# Minibinder mutations against a bacterial cupin domain-containing protein

The target is a cupin domain-containing protein from bacteria.

Target sequence: MQPINISKQVGSKKLFENEKVVLWDFELDVGAETQLHTHERSYVWYTIQGSSLQVLDKDGRDCGTLEVPTGSVFELNVENDVIEVISQVGQGAKVPATHTAKNVGSSIYREILVEFK

Starting minibinder sequence: QSSKELALERARELVAKLVAAKSLDDEIEALKDYDINSLFKVPDKDLEALLQRMIGYQKKFEDLVAQGVNAGKNIRIAQIAKIIVIIIKNMQ

Predicted complex (target, then binder):
């Protein structure tokens, strides 16, 4: 059986890291899907350019589509392998911490993401 | 100029550029010029002052949105202030 490759890279490019935070730049073209990755840390992002992001679990099962407006801030609590959206935008959404995201909207998606160590 | 004064001045400049922005591209450029990465270089002793300044900005622009004043842009300004508040709180 081939091992599943699960990345800890939660963005496109790591811009900064110290003992308290990791800052990521993230872009996703229309129709593109991220590699399978896992979130081990709670995080926030500012949406530079919004879209609709479909979340798929490790088995490719649809976990819902998150509508992400341009200029929004999402706050994500990560606990027990579950991500919960705790910001007012997206409030109450839950997805597995290990997932892919696919841009199913009509524009390139861009965000700045900060993980908290 | 002290590190505190510099951090507060950069916050004021960010907000001024966002208020003056005429397009989303201008707003993106203002955020890029601020360089959110620089928050992680603010000394711990100065974070509380910056936090209170950014909380003030968030409330100001949320109030303008509630009044219907330029709500599209002012929502985004409030949200930029909000993410900076969240980051600082998590650095403390």
């Amino acid at each position: 059986m081939q091992p599943i490759n699960i990345s800890k890279q939660v963005g496109s490019k790591k811009l900064f890291e110290n003992e308290k935070v990791v800052l990521w730049d993230f872009e996703l073209d229309v129709g593109a899907e991220t590699q399978l990755h896992t979130h081990e840390r709670s995080y926030v992002w500012y949406t530079i350019q919004g879209s609709s992001l479909q979340v798929l679990d490790k088995d490719g099962r649809d976990c819902g589509t998150l509508e992400v407006p341009t200029g929004s801030v999402f706050e994500l609590n990560v606990e027990n392998d579950v991500i919960e959206v705790i910001s007012q935008v997206g409030q109450g959404a839950k997805v597995p911490a290990t997932h892919t995201a696919k841009n199913v909207g009509s524009s390139i998606y861009r965000e700045i993401l900060v993980e908290f160590k | 100029q002290s590190s505190k004064e510099l951090a507060l001045e950069r916050a004021r400049e960010l907000v001024a550029k966002l208020v003056a922005a005429k397009s989303l591209d201008d707003e993106i450029e203002a955020l890029k010029d601020y360089d959110i990465n620089s928050l992680f270089k603010v000394p711990d002793k100065d974070l509380e002052a910056l936090l209170q300044r950014m909380i003030g900005y968030q409330k100001k622009f949320e109030d303008l949105v509630a009044q219907g004043v330029n709500a599209g842009k002012n929502i985004r300004i409030a949200q930029i202030a909000k993410i900076i508040v969240i980051i600082i709180k998590n650095m403390q």

All structures and binding changes here are computer predictions, not laboratory measurements.

## 1. What does mutating isoleucine 75 to phenylalanine do to the binder?

The mutation is predicted to boost binding. Ile75, in the binder's fourth helix, has no steady contact with the target, whereas Phe75 just grazes target Gly71. A broad ring may cover the backbone that glycine leaves exposed, though so faint a contact is a thin explanation. This variant becomes the running best.

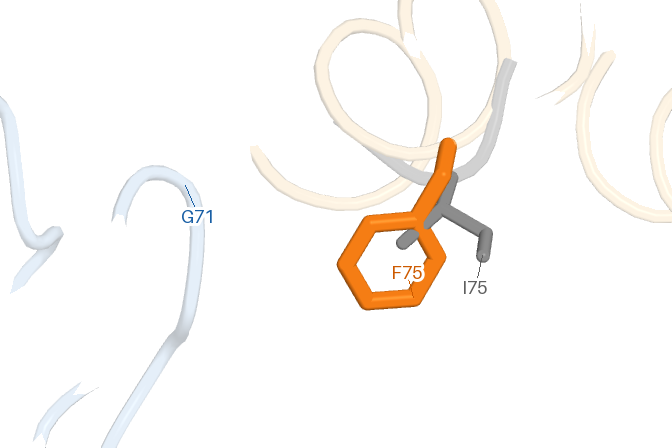
Isoleucine 75 to phenylalanine beside target Gly71, with the old side chain gray, the new one orange and the target blue. Each close-up shows one of several predicted models, with close polar atoms joined by dashes; the text follows the consensus of the predictions, so the two can differ.

## 2. How does the binder respond to changing isoleucine 87 to tyrosine?

Predicted binding is far weaker than for the running best. Ile87, in the fourth helix, rests against target Val114. Tyr87 meets target Leu23 instead, and the pose shifts, separating binder Ile28 from target Ile48 and binder Phe40 from target Val21. New contacts form elsewhere, but the large, polar-tipped ring probably fits this hydrophobic spot poorly. The binder keeps Ile87.

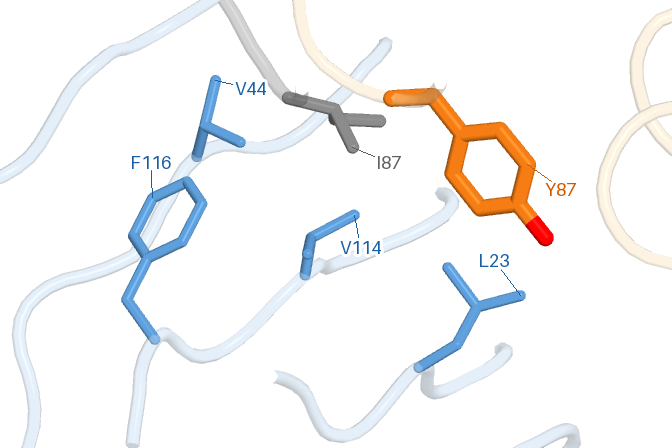
Isoleucine 87 to tyrosine, with target Leu23, Val44, Val114 and Phe116.

## 3. What follows from mutating binder phenylalanine 40 to aspartate?

This step brings a large predicted loss. From the second helix, Phe40 lies across target Phe16, Val21, Leu23 and Val114, a hydrophobic patch on the strands. Of these, Asp40 retains only Phe16. A short, charged side chain likely leaves the patch uncovered and is costly to bury there, so the mutation is dropped.

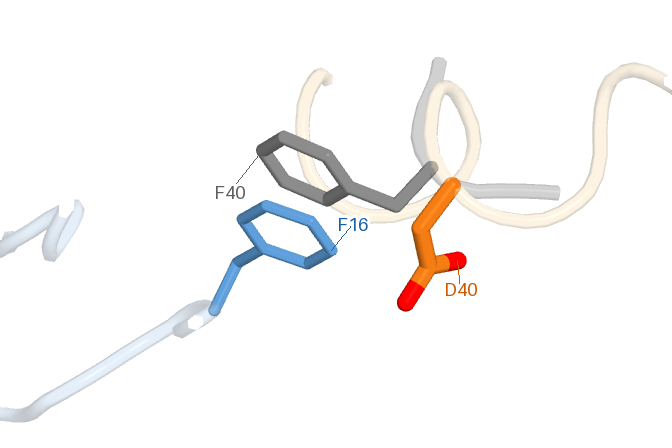
Phenylalanine 40 to aspartate near target Phe16, with the old binder overlaid on the new pose.

## 4. What about binder aspartate 44 to lysine?

Predicted affinity decreases. Asp44, in the third helix, sits at the edge of contact with target Lys20, and Lys44 finds no steady partner. Since the original contact is so light, the likelier cost is placing a positive charge near the target's own lysine. The running best retains Asp44.

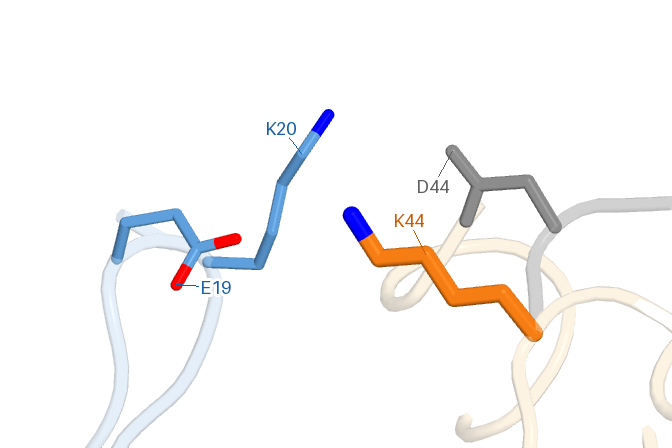
Aspartate 44 to lysine, with target Glu19 and Lys20.

## 5. What happens when the binder combines lysine 32 to arginine with isoleucine 87 to alanine?

Together they are predicted to diminish binding greatly. Neither lysine nor arginine at position 32, in the second helix, engages the target steadily. Ala87 gives up isoleucine's contact with target Val114, while binder Ile28 and Asn37 part from target Ile48 and Phe16, respectively. The missing hydrophobic bulk at 87 is a plausible cause, but this step does not separate the mutations. Neither is kept.

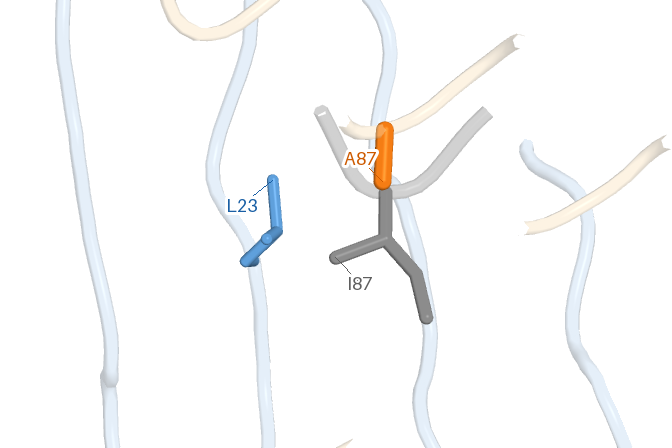
Isoleucine 87 to alanine near target Leu23, with the old binder overlaid on the new pose.

## 6. How does binder phenylalanine 40 to leucine fare?

Predicted affinity decreases sharply. Leu40 still meets target Phe16 but no longer reaches target Val21, Leu23 or Val114. Leucine is hydrophobic, yet it loses the same partners as aspartate does, which suggests that this patch needs the breadth of the ring as well as its nonpolar character. Phe40 stays in the binder.

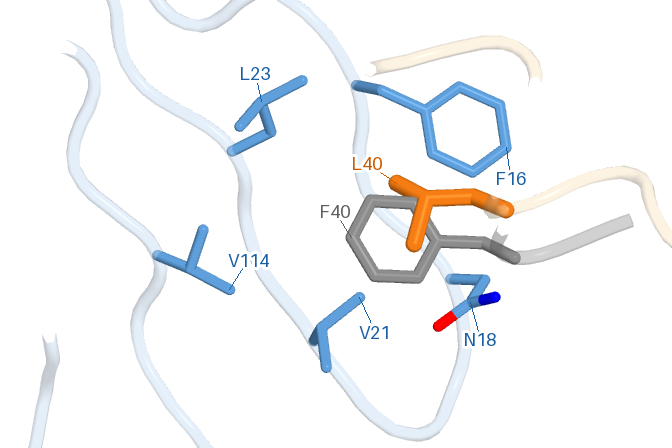
Phenylalanine 40 to leucine, with target Phe16, Asn18, Val21, Leu23 and Val114.

## 7. What is the effect of binder asparagine 90 to lysine?

The result is a large predicted loss. Asn90, near the end of the fourth helix, leans on target Phe116. With lysine there, the binder cannot be placed reliably on the target, so there are no new contacts to interpret. A long, charged side chain may be awkward beside that ring, but this is conjecture. The running best stands.

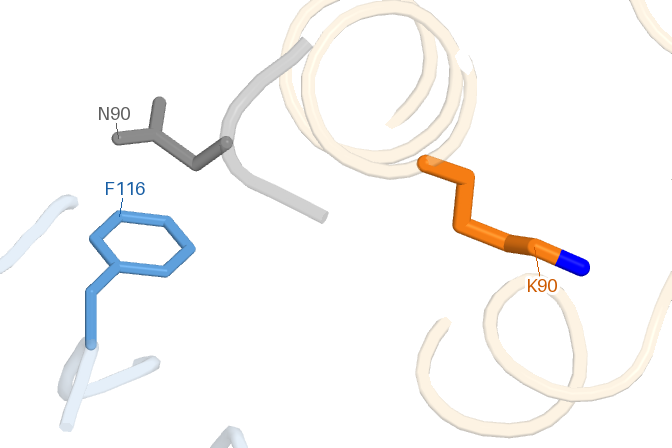
Asparagine 90 to lysine near target Phe116, with the variant overlaid on the earlier design's pose.

## 8. What comes of changing binder arginine 76 to methionine?

Predicted binding is much weaker. Arg76, in the fourth helix, lies against target Gly71, while Met76 only brushes Gly71 and target Tyr46. Binder Ile83 also loses touch with target Trp45, although binder Lys82 gains target Val73. Arginine's length and polar tip may suit the exposed backbone around the glycine, and it remains in the running best.

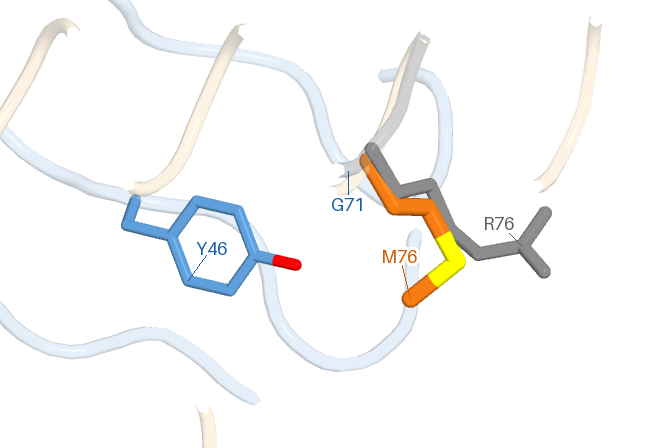
Arginine 76 to methionine, with target Tyr46 and Gly71.

## 9. How does binder asparagine 90 to isoleucine compare?

This mutation is predicted to diminish binding severely. Where Asn90 sits against target Phe116, the isoleucine variant gives no dependable arrangement of the complex. A hydrophobic residue might seem a natural neighbor for phenylalanine, but both charged and nonpolar replacements fare badly. The position may favor a compact polar side chain, and asparagine is retained.

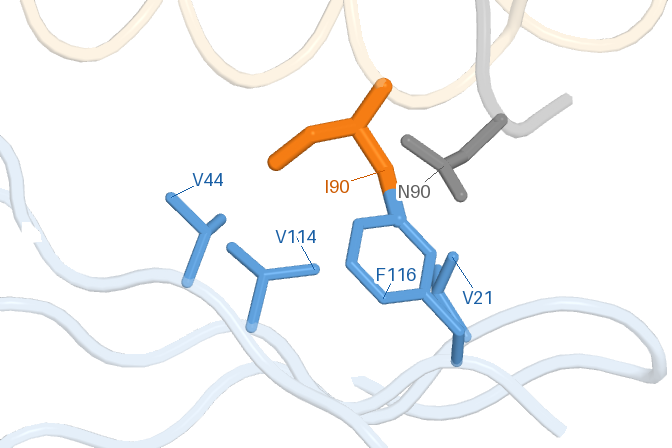
Asparagine 90 to isoleucine, with target Val21, Val44, Val114 and Phe116.

## 10. What does binder alanine 81 to isoleucine do?

Predicted affinity decreases steeply. Neither residue at this fourth-helix position makes steady contact with the target, so direct contacts do not explain the result. The pose does shift, perhaps because the larger, branched side chain disturbs how the binder's own helices fit together. The binder keeps Ala81.

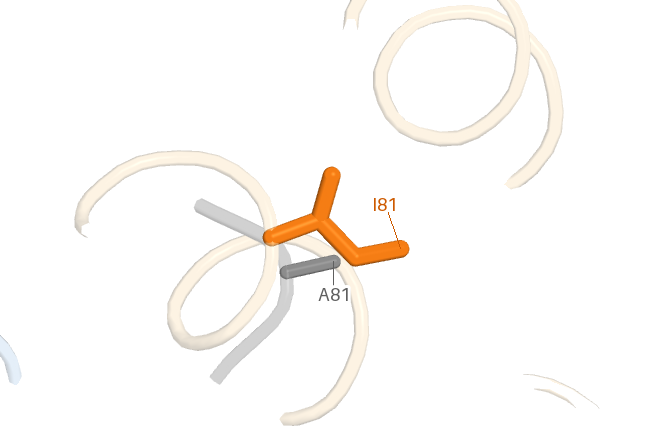
Alanine 81 to isoleucine, with no target residue near enough to draw.

## 11. What if the binder pairs phenylalanine 75 to serine with glutamine 79 to valine?

The pair produces a large predicted loss. In the running best, Phe75 skims target Gly71, and Gln79, a helical turn away, contacts target Tyr46, Gly71 and Val73 and hydrogen bonds to the Val73 backbone. The variant has no trustworthy placement. Valine's side chain cannot make that bond, and serine removes the ring added in step 1, so either or both could be responsible. Both are set aside.

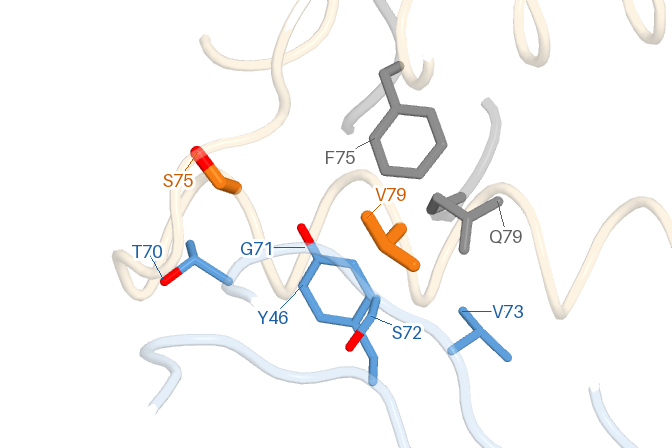
Phenylalanine 75 to serine and glutamine 79 to valine, overlaid on the earlier design's pose, with target Tyr46, Thr70, Gly71, Ser72 and Val73.

## 12. How does changing binder isoleucine 86 to methionine turn out?

Predicted binding is far weaker. Both side chains reach from the fourth helix to target Val44 and Glu75, so the local partners offer no explanation. Elsewhere, binder Asn37 loses target Phe16 and binder Ile83 loses target Val73. Flexible methionine may brace the interface less well than branched isoleucine, which stays.

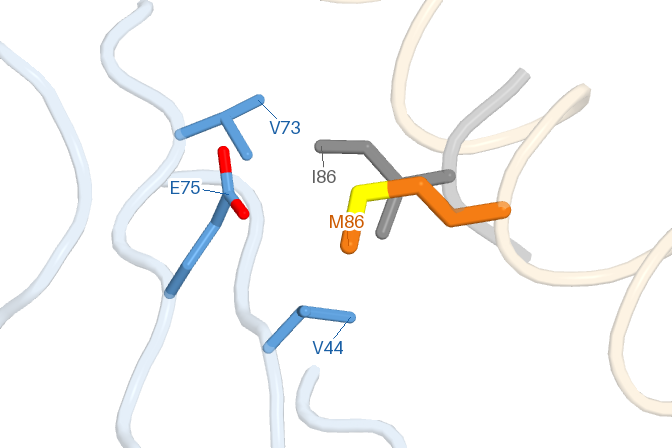
Isoleucine 86 to methionine, with target Val44, Val73 and Glu75.

## 13. What results from binder isoleucine 83 to phenylalanine?

Predicted affinity increases greatly. Phe83, in the fourth helix, has the same target partners as Ile83: Val44, Trp45, Tyr46 and Val73. Its shape may fit this hydrophobic, partly aromatic surface better than isoleucine, which branches close to the backbone. Meanwhile, binder Leu24 picks up target Thr70, and binder Gln79 leaves target Gly71. Phe83 joins Phe75 in the running best.

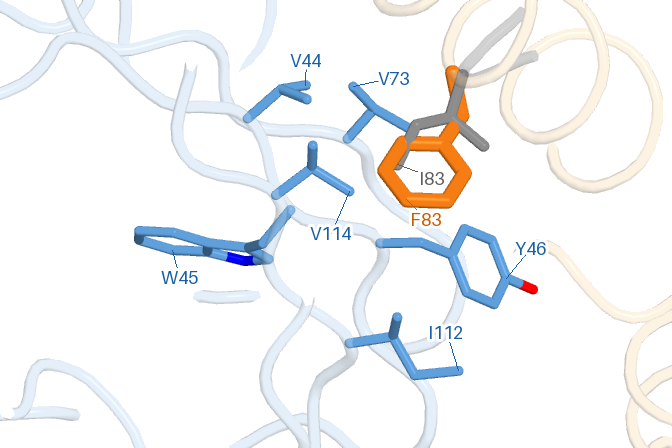
Isoleucine 83 to phenylalanine, with target Val44, Trp45, Tyr46, Val73, Ile112 and Val114.

## 14. What happens with binder alanine 16 to glutamate?

Predicted binding is essentially unchanged. Position 16 lies in the first helix, and neither alanine nor glutamate has a steady target contact there. The added charge is probably too far from the interface to matter. The mutation is not carried forward.

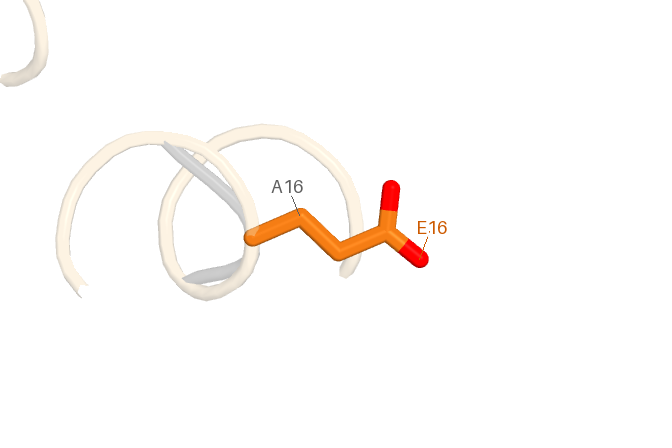
Alanine 16 to glutamate, with no target residue within drawing range.

## 15. How does the binder fare with glutamine 79 to asparagine plus phenylalanine 83 to leucine?

Predicted affinity holds about level. Gln79 contacts target Ser72 and Val73, whereas Asn79 contacts target Tyr46 and Val73 and moves the backbone hydrogen bond from target Val73 to Gly71. Leu83 keeps target Val44 and Tyr46 but gives up Trp45 and Val73.

Binder Phe75 now settles against target Gly71 and Ser72, and binder Lys82 reaches target Val73, while binder Leu24 leaves target Thr70. The new contacts may offset the lost ones, though neither mutation can be judged alone. The running best keeps Gln79 and Phe83.

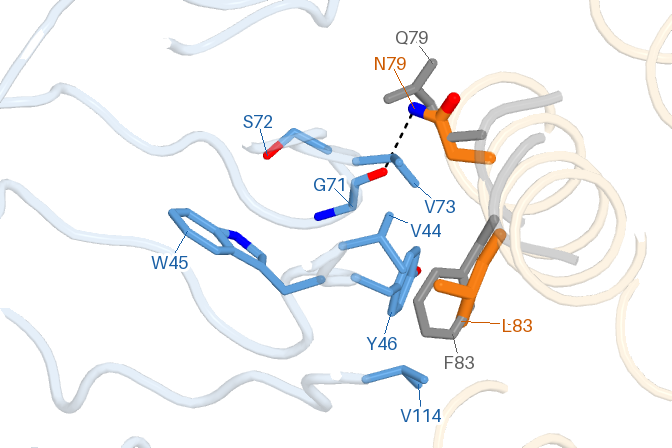
Glutamine 79 to asparagine and phenylalanine 83 to leucine, with target residues including Val44, Trp45, Tyr46, Gly71 and Val73.

## 16. What about binder arginine 76 to threonine?

A large predicted loss follows. Thr76 lacks arginine's contact with target Gly71 and only grazes target Tyr46. The pose shifts: binder Phe83 gains target Ile112 and Val114, but binder Leu24, Ile28 and Leu31 come away from target Thr70, Ile48 and Tyr46, respectively. Taken with the methionine variant, this suggests that arginine helps seat the binder beside the glycine. Binder Arg76 stays.

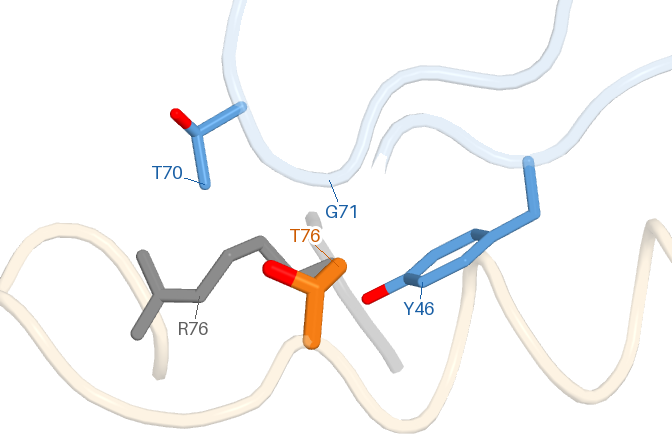
Arginine 76 to threonine, with target Tyr46, Thr70 and Gly71.

## 17. What do isoleucine 28 to arginine and aspartate 35 to phenylalanine do together in the binder?

These second-helix mutations give a predicted gain. Arg28 keeps isoleucine's contact with target Ile48 and adds salt bridges to target Asp25 and Glu27, although it also lies against the like-charged target Arg110. Asp35 has no steady partner, whereas Phe35 covers target Leu23, Ile112 and Val114. Nearby, binder Leu31 trades target Tyr46 for Ile112, and binder Lys32 reaches target Leu15.

Both mutations look chemically apt, one bringing positive charge to acidic residues and the other a ring to a hydrophobic surface, but their shares of the predicted gain are unknown. Both enter the running best.

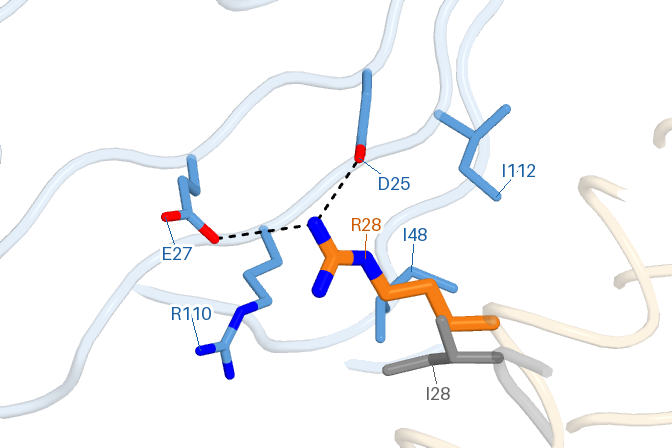
Isoleucine 28 to arginine, with target Asp25, Glu27, Ile48, Arg110 and Ile112 and the old binder overlaid on the new pose.

## 18. What is the effect of binder aspartate 44 to tyrosine?

Predicted binding stays about the same. In the running best, Asp44 now forms a salt bridge with target Lys20, which Tyr44 only brushes. Losing the bridge has little apparent cost, supporting the idea that lysine's trouble in step 4 is its positive charge. The binder retains Asp44.

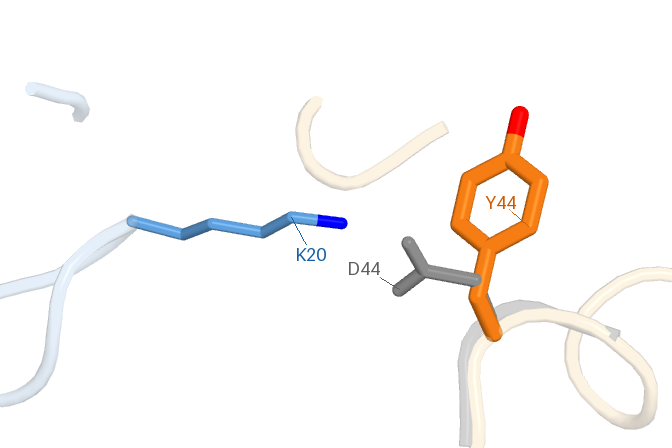
Aspartate 44 to tyrosine beside target Lys20.

## What this target wants from a binder

The best design overall comes from step 17, and its predicted binding is far stronger than that of the start. It carries isoleucine 28 to arginine, aspartate 35 to phenylalanine, isoleucine 75 to phenylalanine and isoleucine 83 to phenylalanine, and its interface is modelled with confidence.

Final sequence: QSSKELALERARELVAKLVAAKSLDDEREALKDYFINSLFKVPDKDLEALLQRMIGYQKKFEDLVAQGVNAGKNFRIAQIAKFIVIIIKNMQ

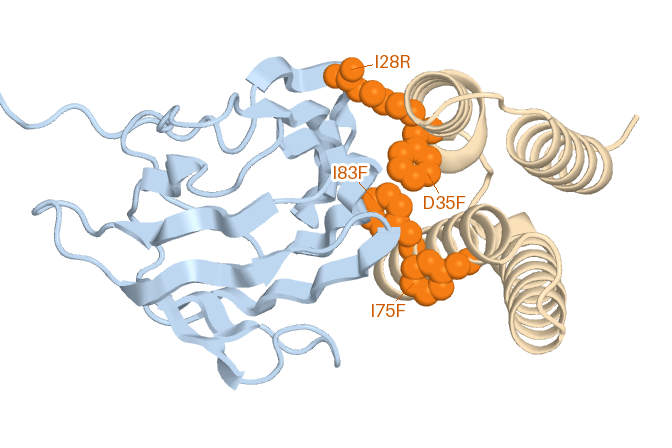
The whole final complex, with the target pale blue, the binder pale orange and side chains that differ from the start as orange spheres.

The predictions favor broad hydrophobic coverage of the target's strands by the binder's second and fourth helices. Binder Phe40 spans target Phe16, Val21, Leu23 and Val114, and binder Phe83 covers the surface around target Trp45 and Tyr46, though leucine serves about as well at 83 when paired with Asn79. At binder positions 86 and 87, isoleucine is preferred to every replacement tried.

Around this core, they favor a ring at binder position 75 and arginine at 76 near target Gly71, an amide at 79 that can hydrogen bond to the target backbone, and asparagine at 90 against target Phe116. Binder Arg28 and Phe35 are favored as a pair, with the arginine facing target Asp25 and Glu27 and the ring extending the hydrophobic cover.

In the binder, the predictions argue against smaller side chains at 40, tyrosine at 87 and probably alanine too, methionine at 76 or 86, threonine at 76, lysine or isoleucine at 90, and a positive charge at 44. They also favor keeping position 81 small, even though it makes no steady contact with the target.